A nanobody against a DUF86 domain-containing protein

One lysine stands out on the surface of this target, a DUF86 domain-containing protein. It sits in a helix, and the starting nanobody, 120 residues long, gathers two of its loops around it. The structures and binding outcomes that follow all come from computer prediction, with nothing measured in a lab.

The target sequence is: MIYKKNQIALEDILKFCSKIEIYLKDMSKVDFENNEMVVDAVLRNLELIGEASKRLSNEFINKYLNIPWKKIIGLRNIVIHEYSDVDLDIIWDIVTKNIPETKENIQEIYHEIRNEKK

The starting binder is: QVQLQESGGGLVQPGGSLRLSCTASESLWFIDIMGWYRQISGKERELVARIETLFGRTDYSDSVKGRFTITRDNTKNTVYLQMNSLKRGDTAVYYCNAEKYLGDDTVDIWGQGTQVTVSS

A model of the two together, with the target as the first chain:
């Protein structure tokens, strides 16, 4: 059984993933690294994904163990690192490879939860 | 099921260098920690080096600090152990390890091991 809070958290995670994809559309790695406004927006949305994931219940997390929830929640800590300490190569890999994959997986869970309630 | 494949072991003289590789059968995104352990004949496995896959934070045993470096390549799902200034005491079977956090549990996956022999 899934709490309403879990459903809202999933919706938020999917929204923030989609924002990152929109911000990076047709952008090269060099373009990303040279655009401080886009970098800031991407980093903020990564932090928000981690914060939203923290709101998921332990029961939910234990039901969907194929998602690396602890790693995703760890994105909350991105703001603790000053920009000079942030490795943009790592961020680029996360947002171009891992975020789209994670979004797809979370979308499948979200649809599954909606269908079970019906 | 995640599988780990080590390579790069061999015979080397004291003071020499080797680089070990460990490739995972899935993206490192799904693995929380990668690391290297070694088993010296007649002893228990001991930690050599580990790397957290999210931001690349590393940790080393005291016996290898300054001589060994763990790195990763996310595009190849691979971690490396660069071993410099090798000593006879470094002779061991080296095992790659992956840790996955599954809720409150931690699951360890191990490679088959690769022999490193430091001998003149």
């Amino acid at each position: 059984m899934i709490y309403k809070k879990n459903q809202i958290a999933l919706e938020d995670i999917l929204k923030f993933c989609s924002k990152i994809e929109i911000y990076l559309k047709d952008m090269s790695k060099v373009d990303f690294e040279n655009n401080e406004m886009v970098v800031d927006a991407v980093l903020r949305n990564l932090e928000l994904i981690g914060e939203a994931s923290k709101r998921l219940s332990n029961e939910f997390i234990n039901k969907y163990l194929n998602i690396p929830w602890k790693k995703i929640i760890g994105l909350r800590n991105i703001v603790i690192h000053e920009y000079s300490d942030v490795d943009l190569d790592i961020i680029w890999d996360i947002v171009t490879k891992n975020i789209p994959e994670t979004k797809e997986n979370i979308q499948e869970i979200y649809h599954e939860i909606r269908n079970e309630k019906k | 099921q995640v599988q780990l494949q080590e390579s790069g072991g061999g015979l080397v003289q004291p003071g020499g260098s080797l680089r070990l590789s460990c490739t995972a059968s899935e993206s490192l995104w799904f693995i929380d920690i990668m690391g290297w352990y070694r088993q010296i004949s007649g002893k228990e496995r001991e930690l050599v080096a580990r790397i957290e896959t999210l931001f690349g934070r590393t940790d080393y045993s005291d016996s290898v600090k300054g001589r060994f470096t763990i790195t990763r390549d996310n595009t190849k799902n691979t971690v490396y152990l660069q071993m410099n200034s090798l000593k006879r005491g470094d002779t061991a079977v080296y095992y790659c390890n992956a840790e996955k956090y599954l809720g409150d549990d931690t699951v360890d996956i191990w490679g088959q091991g690769t022999q490193v022999t430091v001998s003149s």

Residues are numbered sequentially along each chain, without an antibody numbering scheme. The lysine is the target's Lys71. It hydrogen bonds to the backbone of binder residues Leu28, Trp29 and Ile31 in the CDR1 loop, and to Thr53 in CDR2. Each variant is compared with the parent sequence, meaning the best design up to that point.

The first swap is Leu28 to Phe, at a CDR1 position that meets the target through its backbone bond to Lys71. Set against the parent sequence, the variant is a stronger predicted binder and takes its place. The bond remains, and the binder's Phe55 picks up a contact with the target's Asn77. The new ring makes no direct contact, so it may help by shaping the loop.

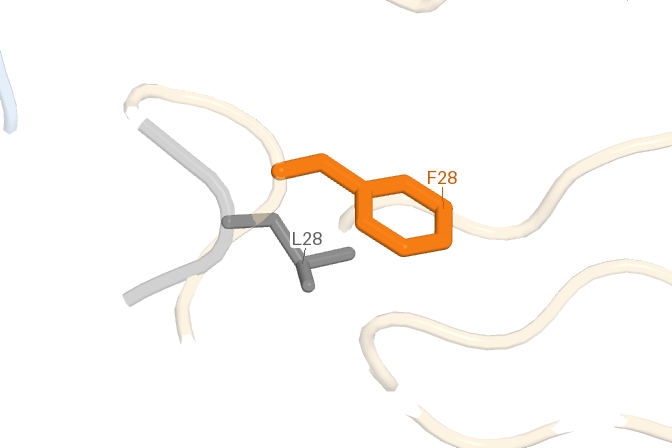
Leu28 to Phe, with the old side chain gray and the new one orange; target residues, blue in these close-ups, are too distant to appear here. The close-ups each come from a single predicted structure, whose polar contacts are dashed; some don't hold up in repeat predictions, and the text doesn't count them.

Phe28 to Gln puts a polar amide above that same backbone bond. With this swap, predicted binding declines sharply. No reliable bound pose emerges, which suggests that the position needs a hydrophobic side chain.

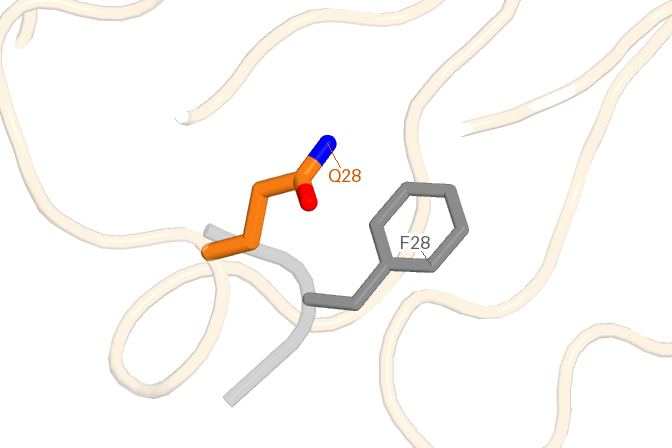
Phe28 to Gln, with no target residue near enough to draw.

The next variant combines Phe28 to Trp, Asp32 to Tyr, Phe55 to Met and Arg57 to Asn. Besides the bond at 28, this involves Asp32's faint contact with the target's Lys70 and Lys71, Phe55's packing against Asn77, Ile78 and His81, and Arg57's against His81. Predicted binding is found to be far inferior. The complex has no dependable structure, and this variant alone cannot say which swap is responsible.

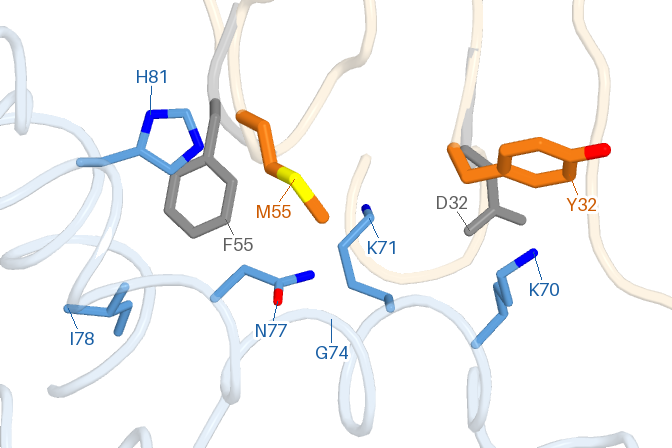
Phe55 to Met and Asp32 to Tyr, laid onto the parent's pose beside target residues Lys70, Lys71, Asn77, Ile78 and His81.

Trp29 to Gly, Phe30 to Asn, Tyr101 to Gly and Asp104 to Glu also arrive together. Trp29 lies against the target's Pro68, Lys71, Ile72, Ile94 and Asn98. Phe30 rests on Pro68, while in CDR3 Tyr101 rests on Lys70 and Asp104 grazes Asn62. The modelled complex is likely much looser, and its pose is uncertain. Losing three aromatic rings plausibly strips away much of the packing surface, though their separate shares are unknown.

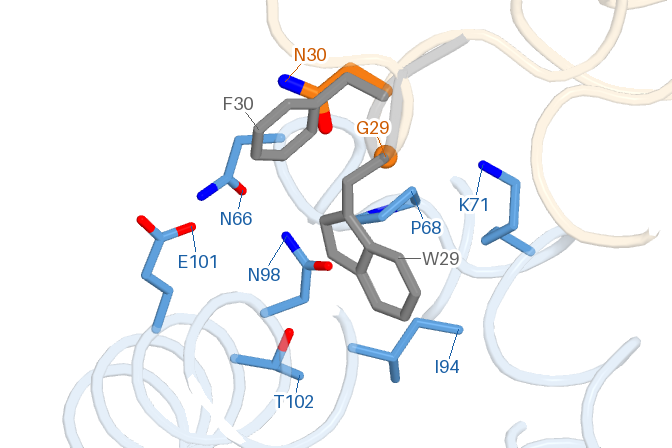
Trp29 to Gly and Phe30 to Asn, laid onto the parent's pose near target residues Pro68, Lys71, Ile94 and Asn98.

Gly103 to Phe adds a ring where CDR3 skims the target's Ile61, Asn62 and Leu65. It leaves the nanobody a much weaker predicted binder, with no convincing placement. There may be no room for a side chain, or the loop may need a backbone bend that glycine makes easily.

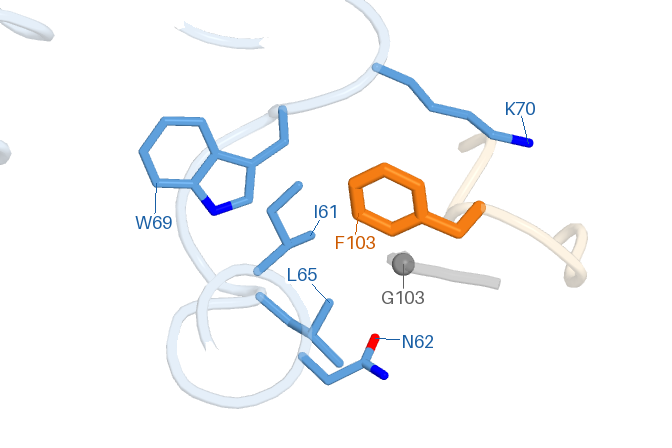
Gly103 to Phe, near target residues Ile61, Asn62, Leu65, Trp69 and Lys70.

Thr53 to Ser removes a methyl group from the CDR2 residue that hydrogen bonds to Lys71. This variant is a far weaker predicted binder than the parent sequence and cannot be placed with confidence. Serine still has a hydroxyl, so threonine's branching may be what holds the residue in position to bond.

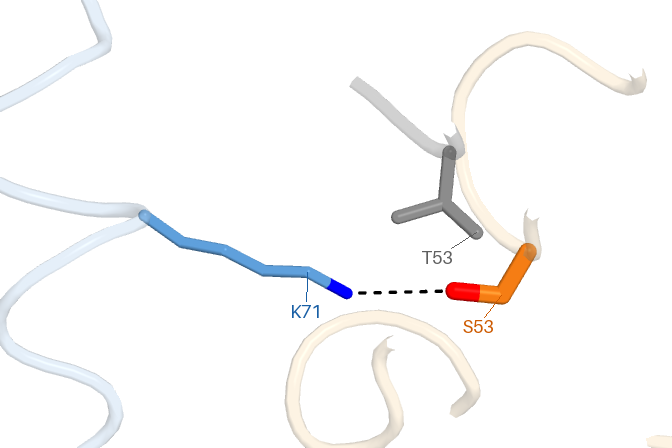
Thr53 to Ser, beside the target's Lys71.

Asp108 to Asn neutralizes a CDR3 residue that has no lasting contact with the target. When it is introduced, predicted binding holds steady, and the parent sequence stays. The asparagine is just as uninvolved, so this charge seems to matter little.

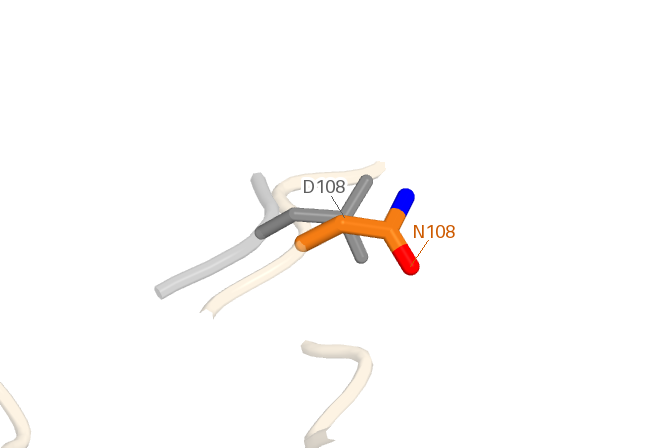
Asp108 to Asn, with no target residue close by.

Phe28 to Tyr adds a hydroxyl to the ring of a residue whose backbone bonds to Lys71. Its predicted binding is far inferior, and no trustworthy pose is found. An aromatic ring is apparently not enough. As with glutamine, a polar group may be unwelcome here.

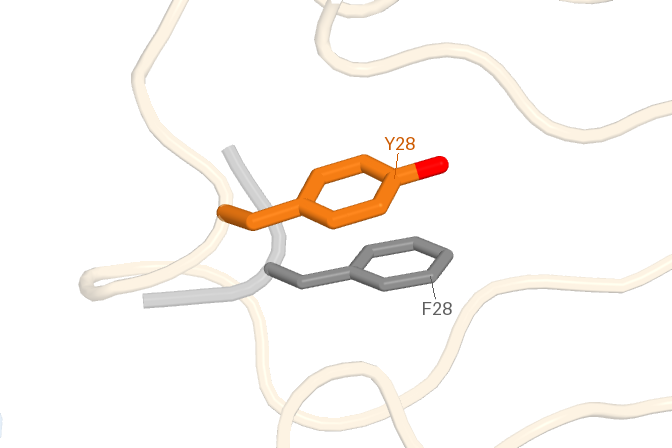
Phe28 to Tyr, with the target out of drawing range.

Another variant carries Phe28 to Leu, Asp32 to Ser, Leu54 to Met and Phe55 to Leu. Phe28 and Asp32 border Lys71, Leu54 nestles against the target's Lys71, Gly74 and Leu75, and Phe55 covers Asn77, Ile78 and His81. The predicted complex is likely much looser and has no settled geometry. Going back to Leu28 gives up an earlier gain, but the effects of the four swaps cannot be separated.

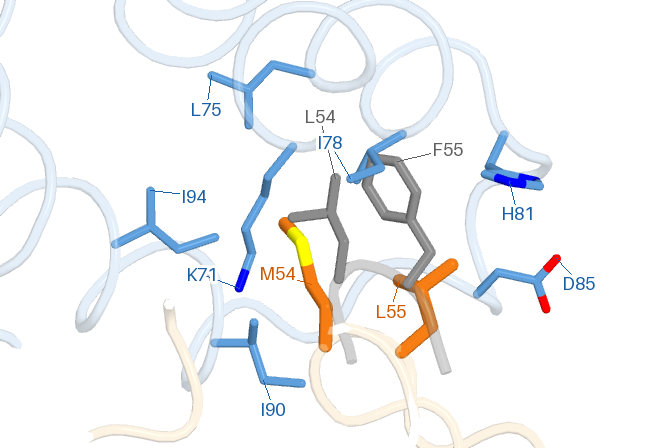
Leu54 to Met and Phe55 to Leu, near target residues Lys71, Leu75, Ile78 and His81.

Ile31 to Trp enlarges another CDR1 residue that holds Lys71 through its backbone. The swap leaves a much weaker predicted binder. Yet that bond survives, and the binder's Arg57 gains a hydrogen bond to the target's His81. These contacts do not explain the loss, though the bulky ring may fit poorly within the nanobody itself.

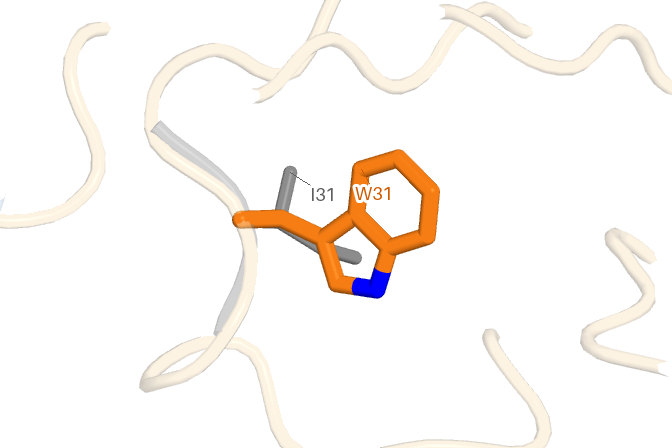
Ile31 to Trp, with no target residue near enough to show.

Gly103 to Ala places a single methyl where the glycine brushes Ile61, Asn62 and Leu65. The variant is a far weaker predicted binder, without a reliable pose. Since both small and large side chains fare badly, the position appears to need glycine itself.

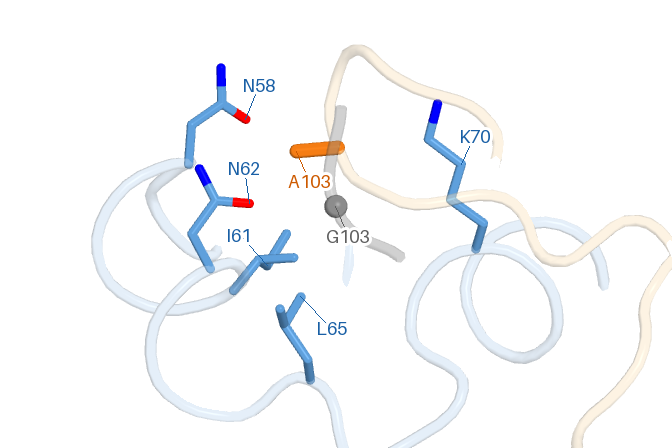
Gly103 to Ala, among target residues Asn58, Ile61, Asn62, Leu65 and Lys70.

Ser27 to Ala takes the hydroxyl off a CDR1 residue that lightly touches the target's Asn98. With this swap, predicted binding declines. The alanine has no steady contact, and Phe55 loses Asn77, although Arg57 gains a hydrogen bond to His81. The hydroxyl may help set the loop's position.

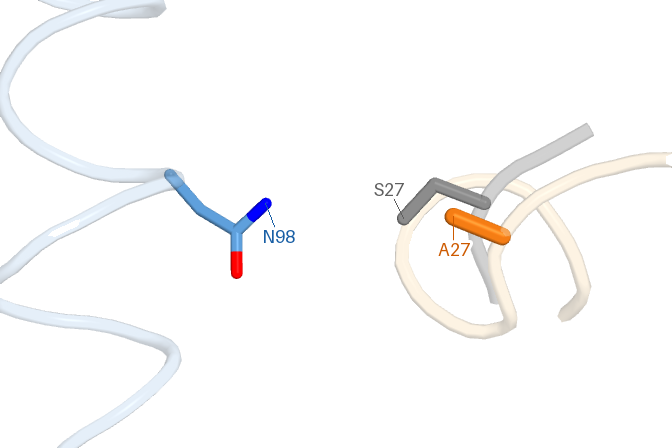
Ser27 to Ala, next to the target's Asn98.

Phe28 to Trp now appears alone, on the backbone that bonds to Lys71. Predicted binding is found to be far inferior, again with no credible pose. This swap could therefore account for the earlier four-swap loss that included it. Position 28 seems to want a purely hydrocarbon side chain no bigger than phenylalanine.

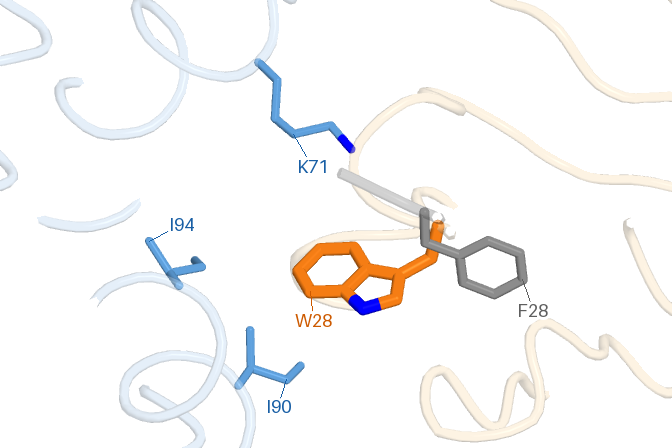
Phe28 to Trp, with target residues Lys71, Ile90 and Ile94.

Phe30 to Tyr adds a hydroxyl to the CDR1 ring that rests on the target's Pro68. The modelled complex is likely tighter, and this variant becomes the parent sequence. The ring stays on Pro68, and the residue now hydrogen bonds to the target's Glu101. The likely advantage is that the hydroxyl finds a carboxylate partner at no cost to packing.

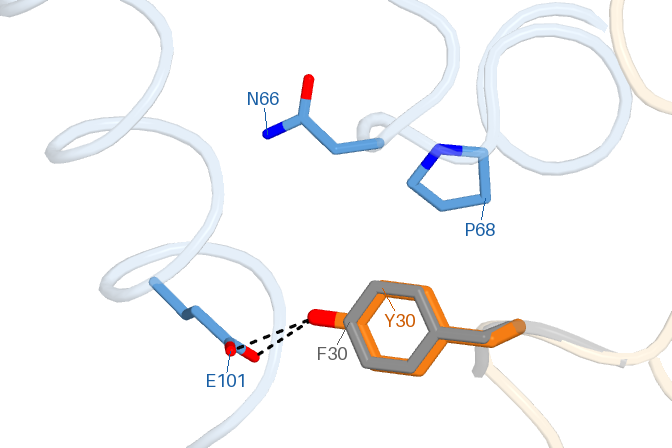
Phe30 to Tyr, near target residues Asn66, Pro68 and Glu101.

Asp32 to Asn removes a negative charge at the fringe of Lys70 and Lys71. It leaves an equally good predicted binder and is not kept. Asn32 touches both lysines just as faintly, while the binder's Leu54 loses its contact with Gly74. Despite the positive charges nearby, the aspartate seems to contribute little.

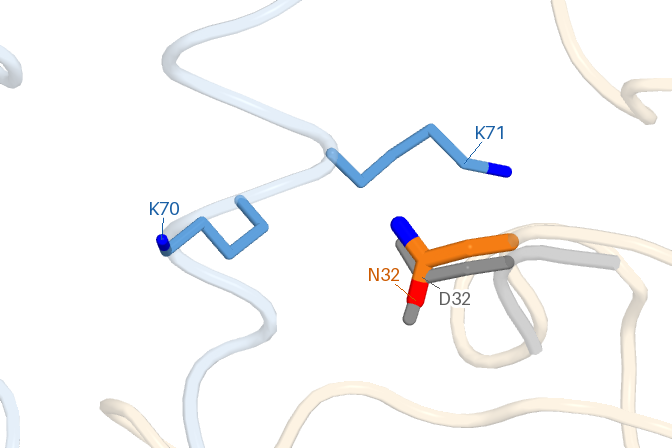
Asp32 to Asn, beside the target's Lys70 and Lys71.

Asp32 to Asn returns alongside Glu52 to Asp, Phe55 to Leu and Asp105 to Ile. Glu52 in CDR2 and Asp105 in CDR3 have no steady target contact, Asp32 skirts the lysines, and Phe55 lies on Asn77, Ile78 and His81. The variant is a stronger predicted binder, so all four swaps join the parent sequence. Positions 52 and 105 remain out of contact, Asn32 stays marginal, and Leu55 only grazes Asn77 and Ile78. Trp29 trades its backbone bond to Lys71 for a hydrogen bond to the target's Thr102. The binder's framework residue Arg72 packs against Ile90, and Arg57 stops packing on His81. The binder may be seated a little differently, but no single swap can take the credit.

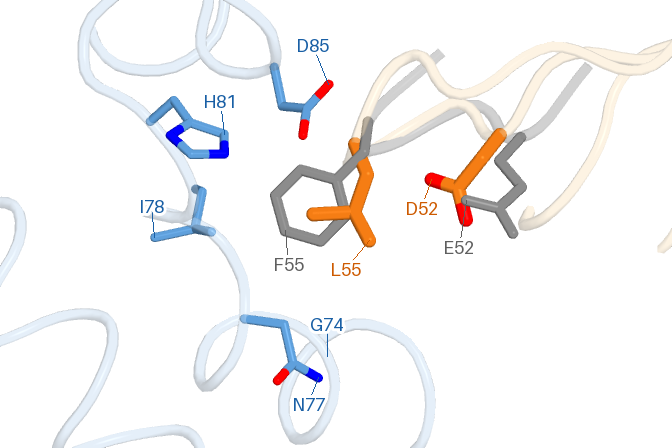
Phe55 to Leu and Glu52 to Asp, near target residues Gly74, Asn77, Ile78, His81 and Asp85.

Leu54 to Gly deletes the CDR2 side chain that sits against Lys71, Gly74 and Leu75. When it is introduced, predicted binding declines steeply. The glycine makes only glancing contact with Lys71 and Ile78. Trp29 now reaches Leu75 and Leu55 packs against Ile78, but these gains apparently cannot replace the leucine's hydrophobic cover on the helix.

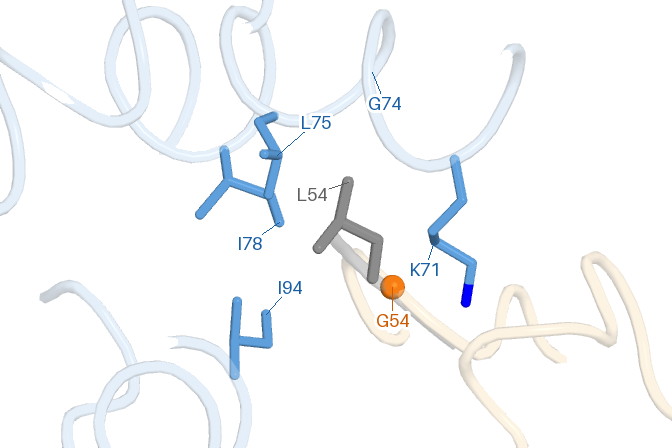
Leu54 to Gly, with target residues Lys71, Gly74, Leu75, Ile78 and Ile94.

Ile31 to Tyr tries a different ring on this backbone partner of Lys71. Its predicted binding is inferior. The bond persists, the binder's Arg72 forms a salt bridge with the target's Asp87, and Tyr101 adds packing against Pro68 and Lys71. Extra contacts clearly do not guarantee a better design. As with tryptophan, the cost may lie in fitting a large ring into the loop.

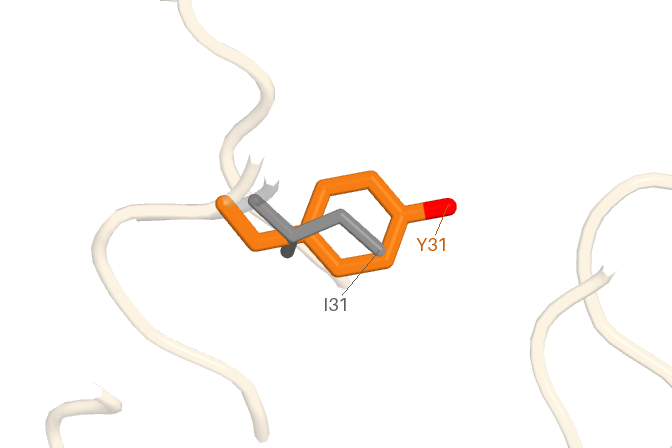
Ile31 to Tyr, with no target residue within drawing range.

Phe28 to Leu, Tyr30 to Phe and Asn32 to Asp restore three starting residues, and come with Arg57 to Ile. In the parent sequence, Phe28 bonds to Lys71, Tyr30 engages Pro68 and Glu101, Asn32 brushes the lysines and Arg57 grazes the target's Ile80. The predicted complex is likely looser. Position 30 keeps Pro68 but loses the Glu101 bond, positions 28 and 32 keep their contacts, and Ile57 just reaches His81. Trp29 regains its backbone bond to Lys71 and loses Thr102. Undoing two swaps that each helped alone probably contributes, though neither is isolated here.

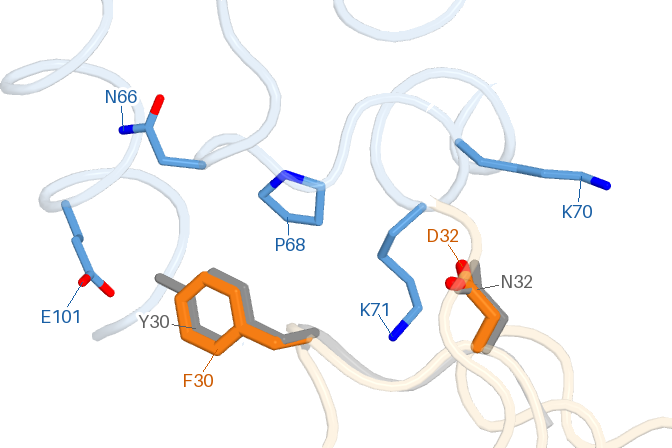
Tyr30 to Phe and Asn32 to Asp, near target residues Pro68, Lys70, Lys71 and Glu101.

The best design overall carries Leu28 to Phe, Phe30 to Tyr, Asp32 to Asn, Glu52 to Asp, Phe55 to Leu and Asp105 to Ile. It is predicted to bind far better than the starting nanobody, and its modelled interface is a confident one.

Its sequence is: QVQLQESGGGLVQPGGSLRLSCTASESFWYINIMGWYRQISGKERELVARIDTLLGRTDYSDSVKGRFTITRDNTKNTVYLQMNSLKRGDTAVYYCNAEKYLGDITVDIWGQGTQVTVSS

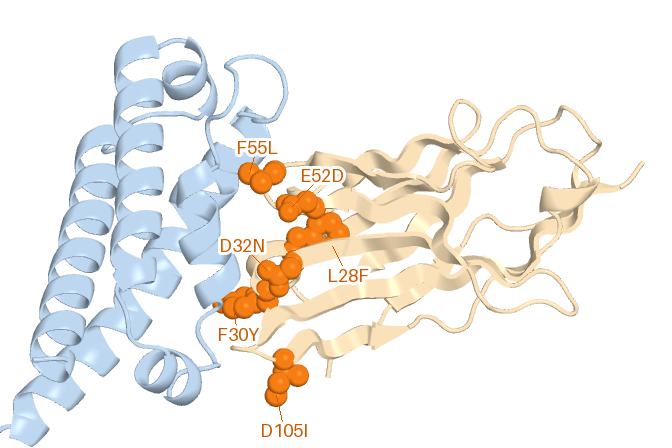
The final complex, with the target pale blue, the binder pale orange and the side chains that differ from the start as orange spheres.

The predictions favor a binder that surrounds the target's Lys71 with hydrogen bonds, from the backbone at 28 and 31 and from a threonine at 53. Around that center they favor hydrophobic cover, with Trp29 across Pro68, Ile72, Ile94 and Asn98 and bonded to Thr102, and Leu54 on Gly74 and Leu75. Tyrosine suits position 30, where it can both rest on Pro68 and bond to Glu101. In CDR3, Tyr101 packs against Lys70 and Gly103 bonds to it through the backbone, while the framework's Arg72 and Asn74 lean on Ile90.

Several positions with little side-chain contact are just as particular, and the predictions prefer phenylalanine at 28, isoleucine at 31, serine at 27 and glycine at 103. They argue against polar or larger residues at 28, big rings at 31, any side chain at 103, and trimming Thr53 or Leu54. The charges at 32 and 108 appear to be dispensable.